Student: The target is methylated-DNA--protein-cysteine methyltransferase from Bacillota: MNKTFYYETKIGKIGITEDGKAITNIYFGESPSKDINLIETPLLKEAYKQLQEYFHGKRKTFQLPLAPKGTDFQQKVWEALRKIPYGSTCSYKDVAIKIGNINACRAVGMANNRNPIPIIIPCHRVIGTNGKLVGYGGGLKIKEMLLKIENKD

The starting minibinder is: DDFDDDDFDDDDFDDFGDFDNFDPDDPKELKRLMKKWIRRQLRRRGYSRSDIRLLYRIVDEEGEALLNEFAQADPSEDEEMVEKLIRLLRRHQ

Predicted structure:
């Protein structure tokens, strides 16, 4: 059974969900699901601890078990996102090339926007080829804040 | 049947979920995706259903070059793609 808990952070309220083995979701604000088992587990506490370290510039990589749900294509995109280093950015085209399908640039953008575990899977590190910020599940303000955190180091 | 009223339902603007199962190597799926994207972009700009249907025909007739351009486009370039499509629409009117 999925377990969710909410935390206050410098970017606002976030929800974190796990499935008994791994983190499955991070929400900016309230989870859209109505059937939430609101329990703070040891895994959720550890995820929150690592996120707080990240927000305060003390952590650049996460060591958490992840189980994002999605199609095979989405999984390929999210796996490629995990390889983008802290403090770096790349384009949607760069990700499409990394997954071996240059014809998938638009689909990469859609998969990036549908990332169920933002921050830990760093969808905020993908930007347009013209340098513009495009689409983000938590809004462009949060995307800007995350990039600022990473740029200060 | 291809242009039934379901194609123009207001609920379609949230239909980006269909892209999640998108196979970038299947031209039929890519074409369906492009048509949904066109509908959303042009409706937001006040274009008529007849304009949108004409553009669907143009996409069907232009073949894979336009489809590949759409598939390879960076999402930050949506305005340029829309402008290109509008120019194509005007040339066929």
């Amino acid at each position: 059974m999925n377990k969710t808990f909410y935390y206050e952070t410098k970017i606002g309220k976030i929800g974190i969900t796990e499935d008994g083995k791994a983190i499955t979701n991070i929400y900016f604000g309230e989870s859209p699901s109505k059937d939430i088992n609101l329990i703070e587990t040891p895994l959720l506490k550890e995820a929150y601890k690592q996120l707080q370290e990240y927000f305060h510039g003390k952590r650049k990589t996460f060591q958490l078990p992840l189980a994002p749900k999605g199609t095979d294509f989405q999984q390929k995109v999210w796996e490629a996102l995990r390889k983008i280093p802290y403090g770096s950015t790349c384009s949607y085209k760069d990700v499409a090339i990394k997954i071996g399908n240059i014809n998938a640039c638009r689909a990469v953008g859609m998969a990036n926007n549908r990332n169920p575990i933002p921050i830990i899977i760093p969808c905020h590190r993908v930007i347009g080829t013209n340098g513009k910020l495009v689409g983000y599940g938590g809004g462009l303000k949060i995307k800007e804040m995350l990039l600022k955190i990473e740029n200060k180091d | 049947d291809d242009f039934d009223d379901d194609d123009f339902d207001d609920d379609d603007f949230d239909d980006f979920g269909d892209f999640d199962n998108f196979d970038p190597d299947d031209p039929k799926e890519l074409k369906r995706l492009m048509k949904k994207w066109i509908r959303r972009q042009l409706r937001r700009r006040g274009y008529s259903r007849s304009d949108i249907r004409l553009l669907y025909r143009i996409v069907d007739e232009e073949g894979e070059a336009l489809l590949n351009e759409f598939a390879q486009a960076d999402p930050s370039e949506d305005e340029e793609m829309v402008e290109k499509l509008i120019r194509l629409l005007r040339r066929h009117q």

Where do they meet?

Tutor: Binder loops and helices cover a target surface around R106, A107 and M110, flanked by F73, Y92, N103 and R114. Every structure and outcome here is computed, with nothing measured at the bench.

Student: Does G17->R + F22->L + D25->N compromise recognition of the target?

Tutor: No, predicted recognition improves. In the binder's loops, R17 packs against target R114, which glycine only grazed. L22 loosens the contact with target A107, and N25 brushes N101 and N103. No substitution earns the credit alone, and all enter the parent sequence.

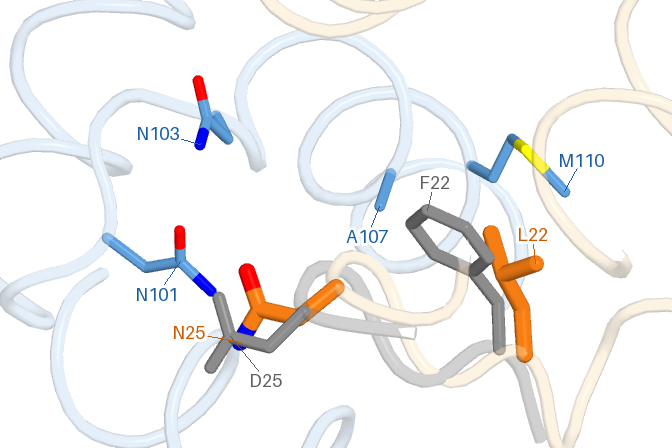
F22->L and D25->N near target N101, N103, A107 and M110, with old side chains gray, new ones orange and target residues blue. These views use one predicted model apiece and draw its polar contacts as dashes; some don't hold up in repeat predictions, and the text doesn't count them.

Student: Suppose W37->F + A73->S were introduced. What would happen to binding?

Tutor: Probably little change, so the parent sequence stays. Loop residue S73 gains a hydrogen bond to target R106, but binder F70 loses its backbone bond there, perhaps cancelling the gain. Either ring at helix position 37 only grazes R106.

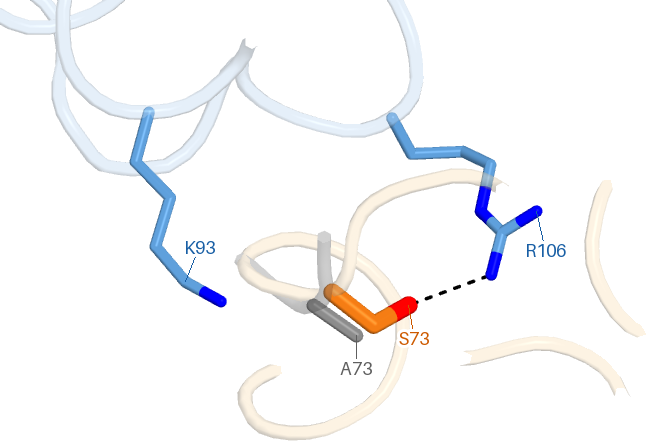
A73->S with target K93 and R106.

Student: Evaluate L22->F + A73->S: better binder, worse binder, or equivalent?

Tutor: Better, by prediction, and both are kept. The pose shifts, the restored F22 packs on target F73 and A107, and S73 hydrogen-bonds to R106, including backbone to backbone. Since A73->S brought no gain alongside W37->F, the ring may matter, alone or together with serine.

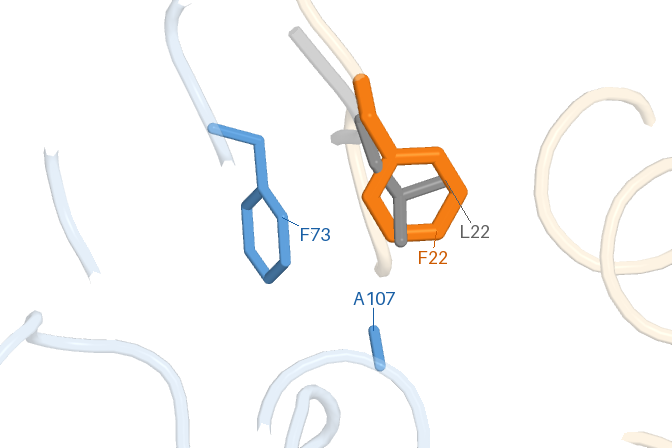
L22->F with target F73 and A107, the old binder overlaid on the new pose.

Student: Would you expect F13->L + W37->F + F70->Y to destabilise the complex?

Tutor: Yes, it is likely destabilised. Helical F13 loses its backbone bond to target R114 on becoming leucine. W37, which now packs on target R106 and M110, gives way to a smaller ring that scarcely reaches R106. Y70 preserves the packing on R106. We keep the parent sequence.

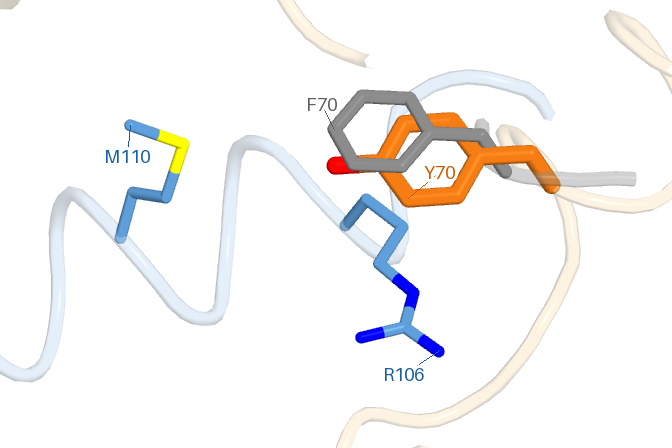
F70->Y with target R106 and M110.

Student: Does W37->F + F70->Y + P75->M compromise recognition?

Tutor: Yes, in the prediction, so none is kept. Position 37 again loses packing, while helix position 75 trades target Y92 and G109 for V134 and G135. Binder D14 also loses its hydrogen bond to target Q74. The blame cannot be apportioned.

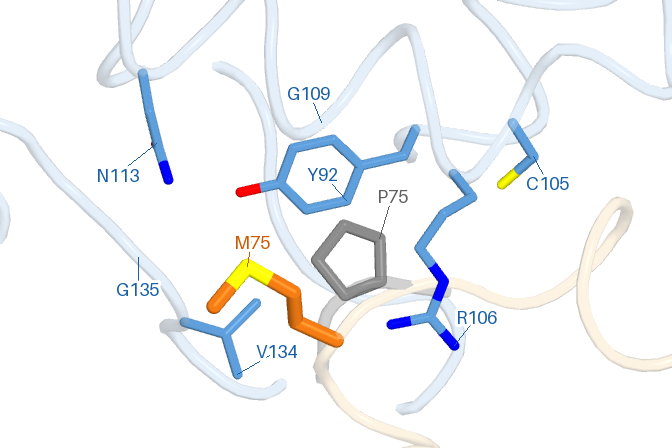
P75->M with target Y92, R106, G109, V134 and G135.

Student: What would L33->K + W37->F + S76->D do to binding?

Tutor: It would probably weaken sharply, and the mutant is dropped. No reliable pose emerges. In the parent sequence, helical L33 packs on target A107 and M110, a nonpolar patch that may reject lysine's charge. S76 only skims the target loop around T129, and aspartate's effect there is unknown.

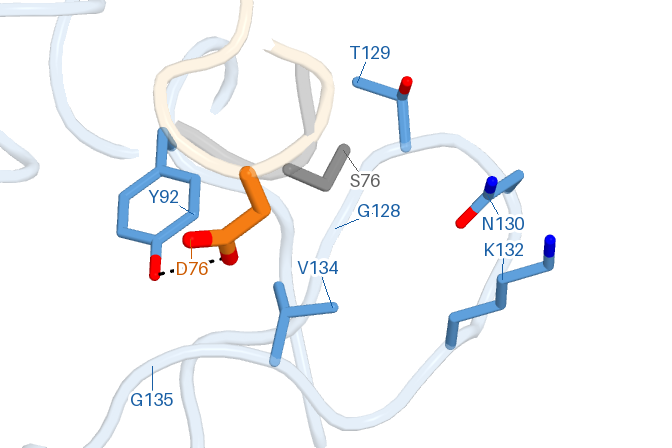
S76->D near target G128, T129, N130, K132 and V134.

Student: Is Y56->F + F70->Y better, worse or equivalent?

Tutor: Worse, as modelled, and not retained. Helix position 56 has no lasting target contact either way. Y70 still packs on target R106, but binder L33 and W37 lose packing. Every mutant so far with Y70 fares worse, making its hydroxyl suspect, though it never appears alone.

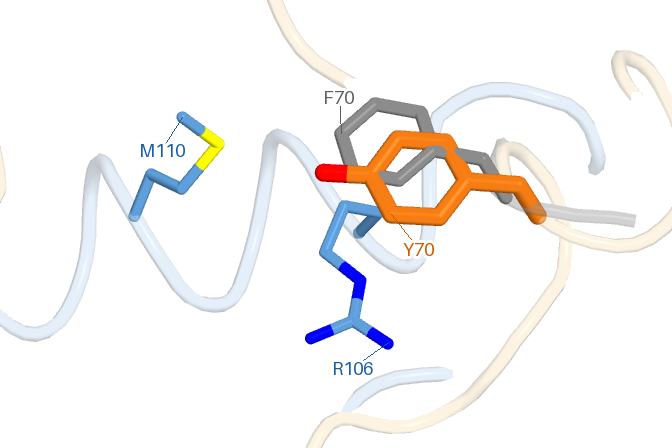
F70->Y beside target R106 and M110.

Student: Would D12->Y + P24->Y + W37->I destabilise the complex?

Tutor: No, it is likely stabilised, giving a new parent sequence. In a shifted pose, Y24 extends proline's loop contacts with target N101 and A104 to F73 and A107, and hydrogen-bonds to N101. Helical Y12 swaps a backbone bond to target R114 for a bond to R106 and packing on V134. Tyrosine plausibly suits these mixed polar and nonpolar patches. I37 hardly reaches R106, so tryptophan's packing appears dispensable here.

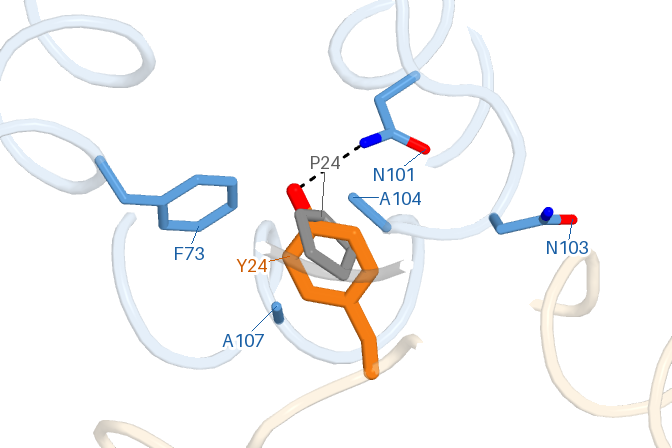
P24->Y with target F73, N101, N103, A104 and A107.

Student: Does A71->M + D78->E compromise recognition?

Tutor: Yes, severely, according to the prediction, so neither stays. Helical M71 packs on target R106, whereas alanine sat against N103. E78 keeps the salt bridge to R106, but binder S73 and D74 lose their backbone bonds to it. Longer side chains may disturb a close fit around this arginine.

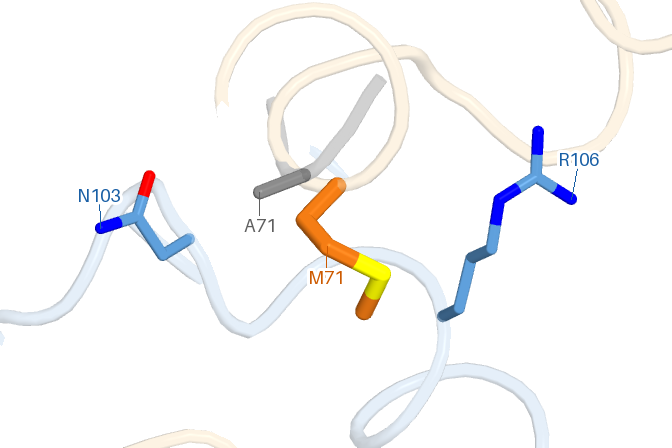
A71->M with target N103 and R106.

Student: Suppose we introduced D18->Q + I58->V. What then?

Tutor: Predicted binding is about the same, and the parent sequence stands. Neither loop position 18 nor helix position 58 holds a target contact before or after, which may explain the tolerance.

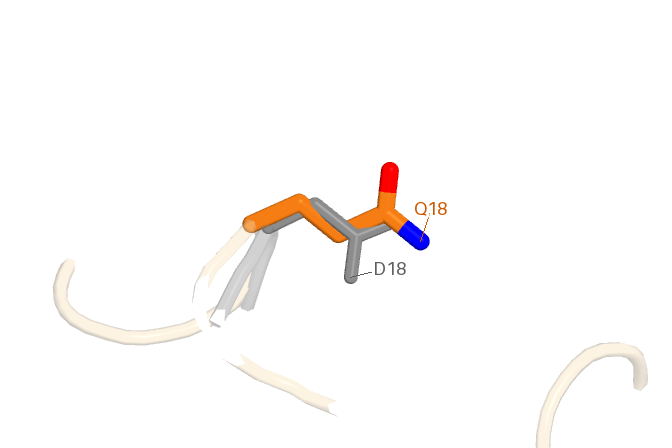
D18->Q, with no target residue near enough to draw.

Student: How would you evaluate L33->F + P75->M?

Tutor: As a better predicted binder, and both carry forward. F33 packs on target R106 as leucine did, with a flat face that may suit arginine. M75 keeps target V134 and exchanges Y92 for G109. Binder F70 regains its backbone bond to R106, although Y12 loses its hold on R106 and V134. M75 also appeared in a weaker mutant, so its companions seem to matter.

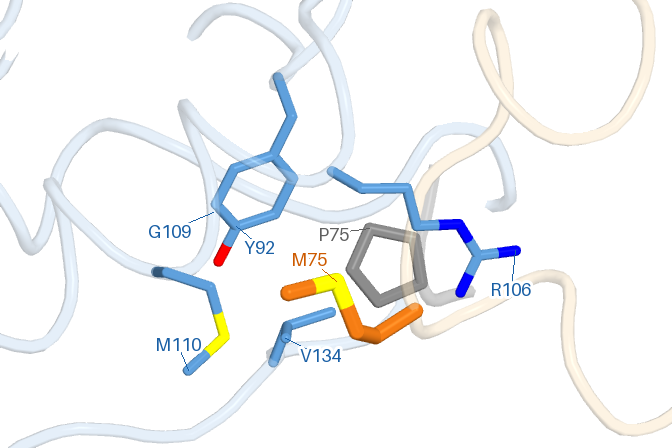
P75->M with target Y92, R106, G109, M110 and V134.

Student: Would you expect F33->K + Q72->N to destabilise the complex?

Tutor: Yes, greatly: no dependable pose is predicted, and the mutant is discarded. Lysine puts positive charge where F33 lay against target R106, inviting repulsion. Helical Q72 packs on target I102 and N103 and hydrogen-bonds to N103, and asparagine may be too short for that.

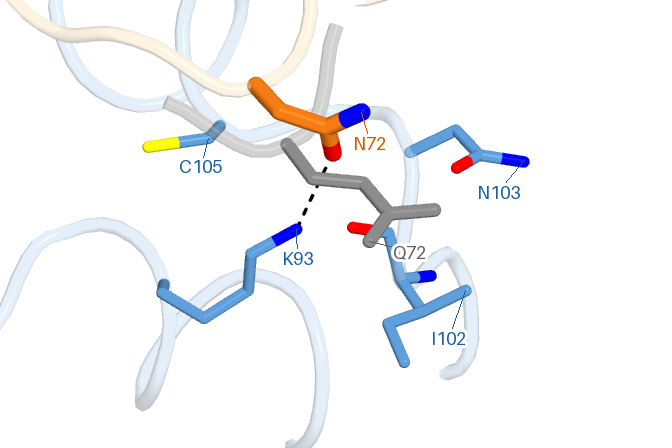
Q72->N with target K93, I102, N103 and C105.

Student: Does F8->W + F19->L compromise recognition?

Tutor: Yes, predicted recognition falls steeply, so neither is adopted. In the binder's loops, W8 loses phenylalanine's packing on target V134, while position 19 only grazes M110 either way. Backbone bonds from binder F13 to R114 and A71 to C105 also disappear. Tryptophan may fit poorly, though it isn't isolated.

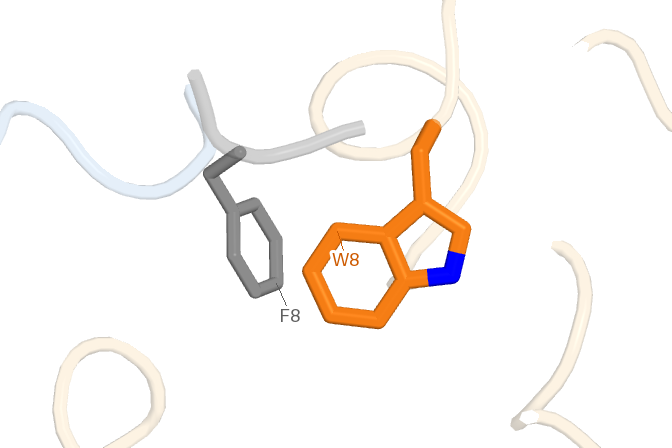
F8->W, the old binder overlaid on the new pose, with no target residue near enough to draw.

Student: What would happen to binding with F13->H + F22->H + Y24->F?

Tutor: It would probably weaken greatly, so the parent sequence holds. The pose moves and neither histidine keeps a stable contact. F13 had covered target M110, N113, V134 and G135, and F22 had packed on R106 and A107; smaller, more polar rings may serve these surfaces poorly. F24 retains A107 and reaches M110 but leaves F73, N101 and A104.

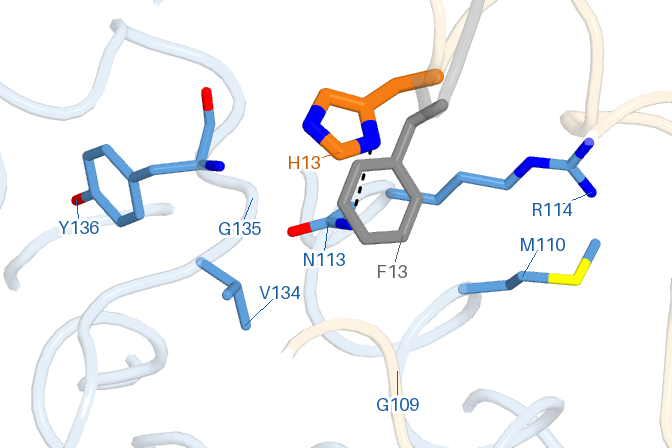
F13->H with target M110, N113, R114, V134 and G135.

Student: Is F8->D + Y24->K + D78->L better, worse or equivalent?

Tutor: Far worse by prediction, with no trustworthy pose, and it is set aside. Charges replace the rings that packed on target V134 and around F73, and leucine cannot form D78's salt bridge to R106. Any of these could contribute.

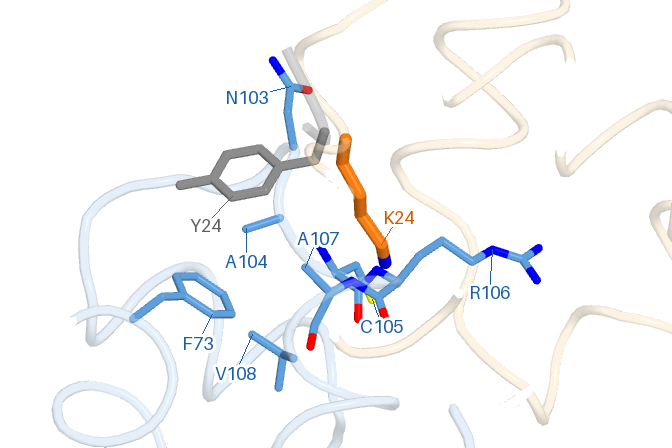
Y24->K near target F73, A104 and A107, the mutant overlaid on the earlier pose.

Student: Would F22->Y + S73->L + D78->S destabilise the complex?

Tutor: Yes, it is likely much less stable, and none is kept. The pose shifts and Y22 loses its hold on target R106 and A107. L73 gives up serine's hydrogen bonds to R106, and S78 lacks the salt bridge. Removing several partners of that arginine is a plausible cause.

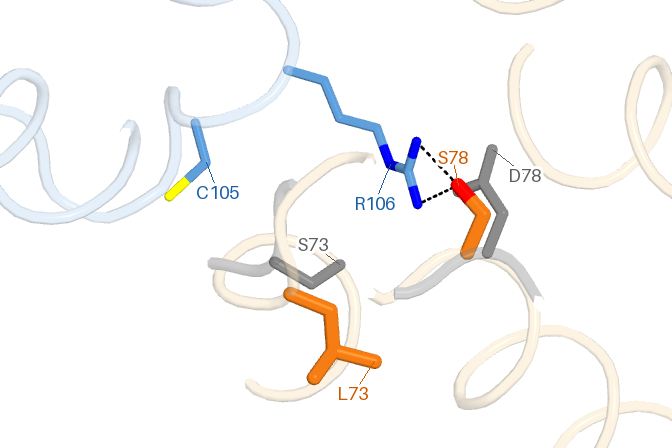
S73->L and D78->S with target C105 and R106.

Student: Which design is best overall?

Tutor: The one carrying D12->Y + G17->R + P24->Y + D25->N + L33->F + W37->I + A73->S + P75->M. It has a confidently modelled interface and is predicted to bind far better than the start: DDFDDDDFDDDYFDDFRDFDNFDYNDPKELKRFMKKIIRRQLRRRGYSRSDIRLLYRIVDEEGEALLNEFAQSDMSEDEEMVEKLIRLLRRHQ

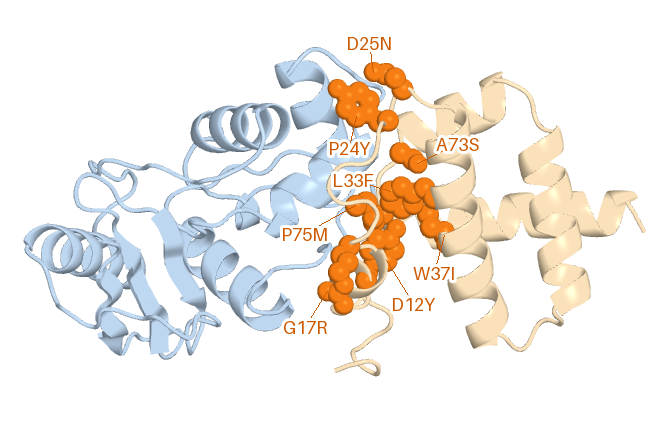
The final complex, target pale blue and binder pale orange, with side chains differing from the start as orange spheres.

Student: So what does this target want?

Tutor: The predictions favor surrounding target R106 with nonpolar rings from binder F22, F33 and F70, hydrogen bonds from S73 and the D74 backbone, and a salt bridge from D78. They favor Y24 against target F73 and A107, F13 over M110, and F8 and M75 against V134. A small A71 and polar Q72 suit target N103, D74 and S76 bond to T129, and D20 pairs with R114.

They disfavor mutants with lysine at 33, tyrosine at 70, longer side chains at 71 and 78, or charged or more polar replacements for the contacting rings. Because the substitutions come in groups, each preference remains an inference.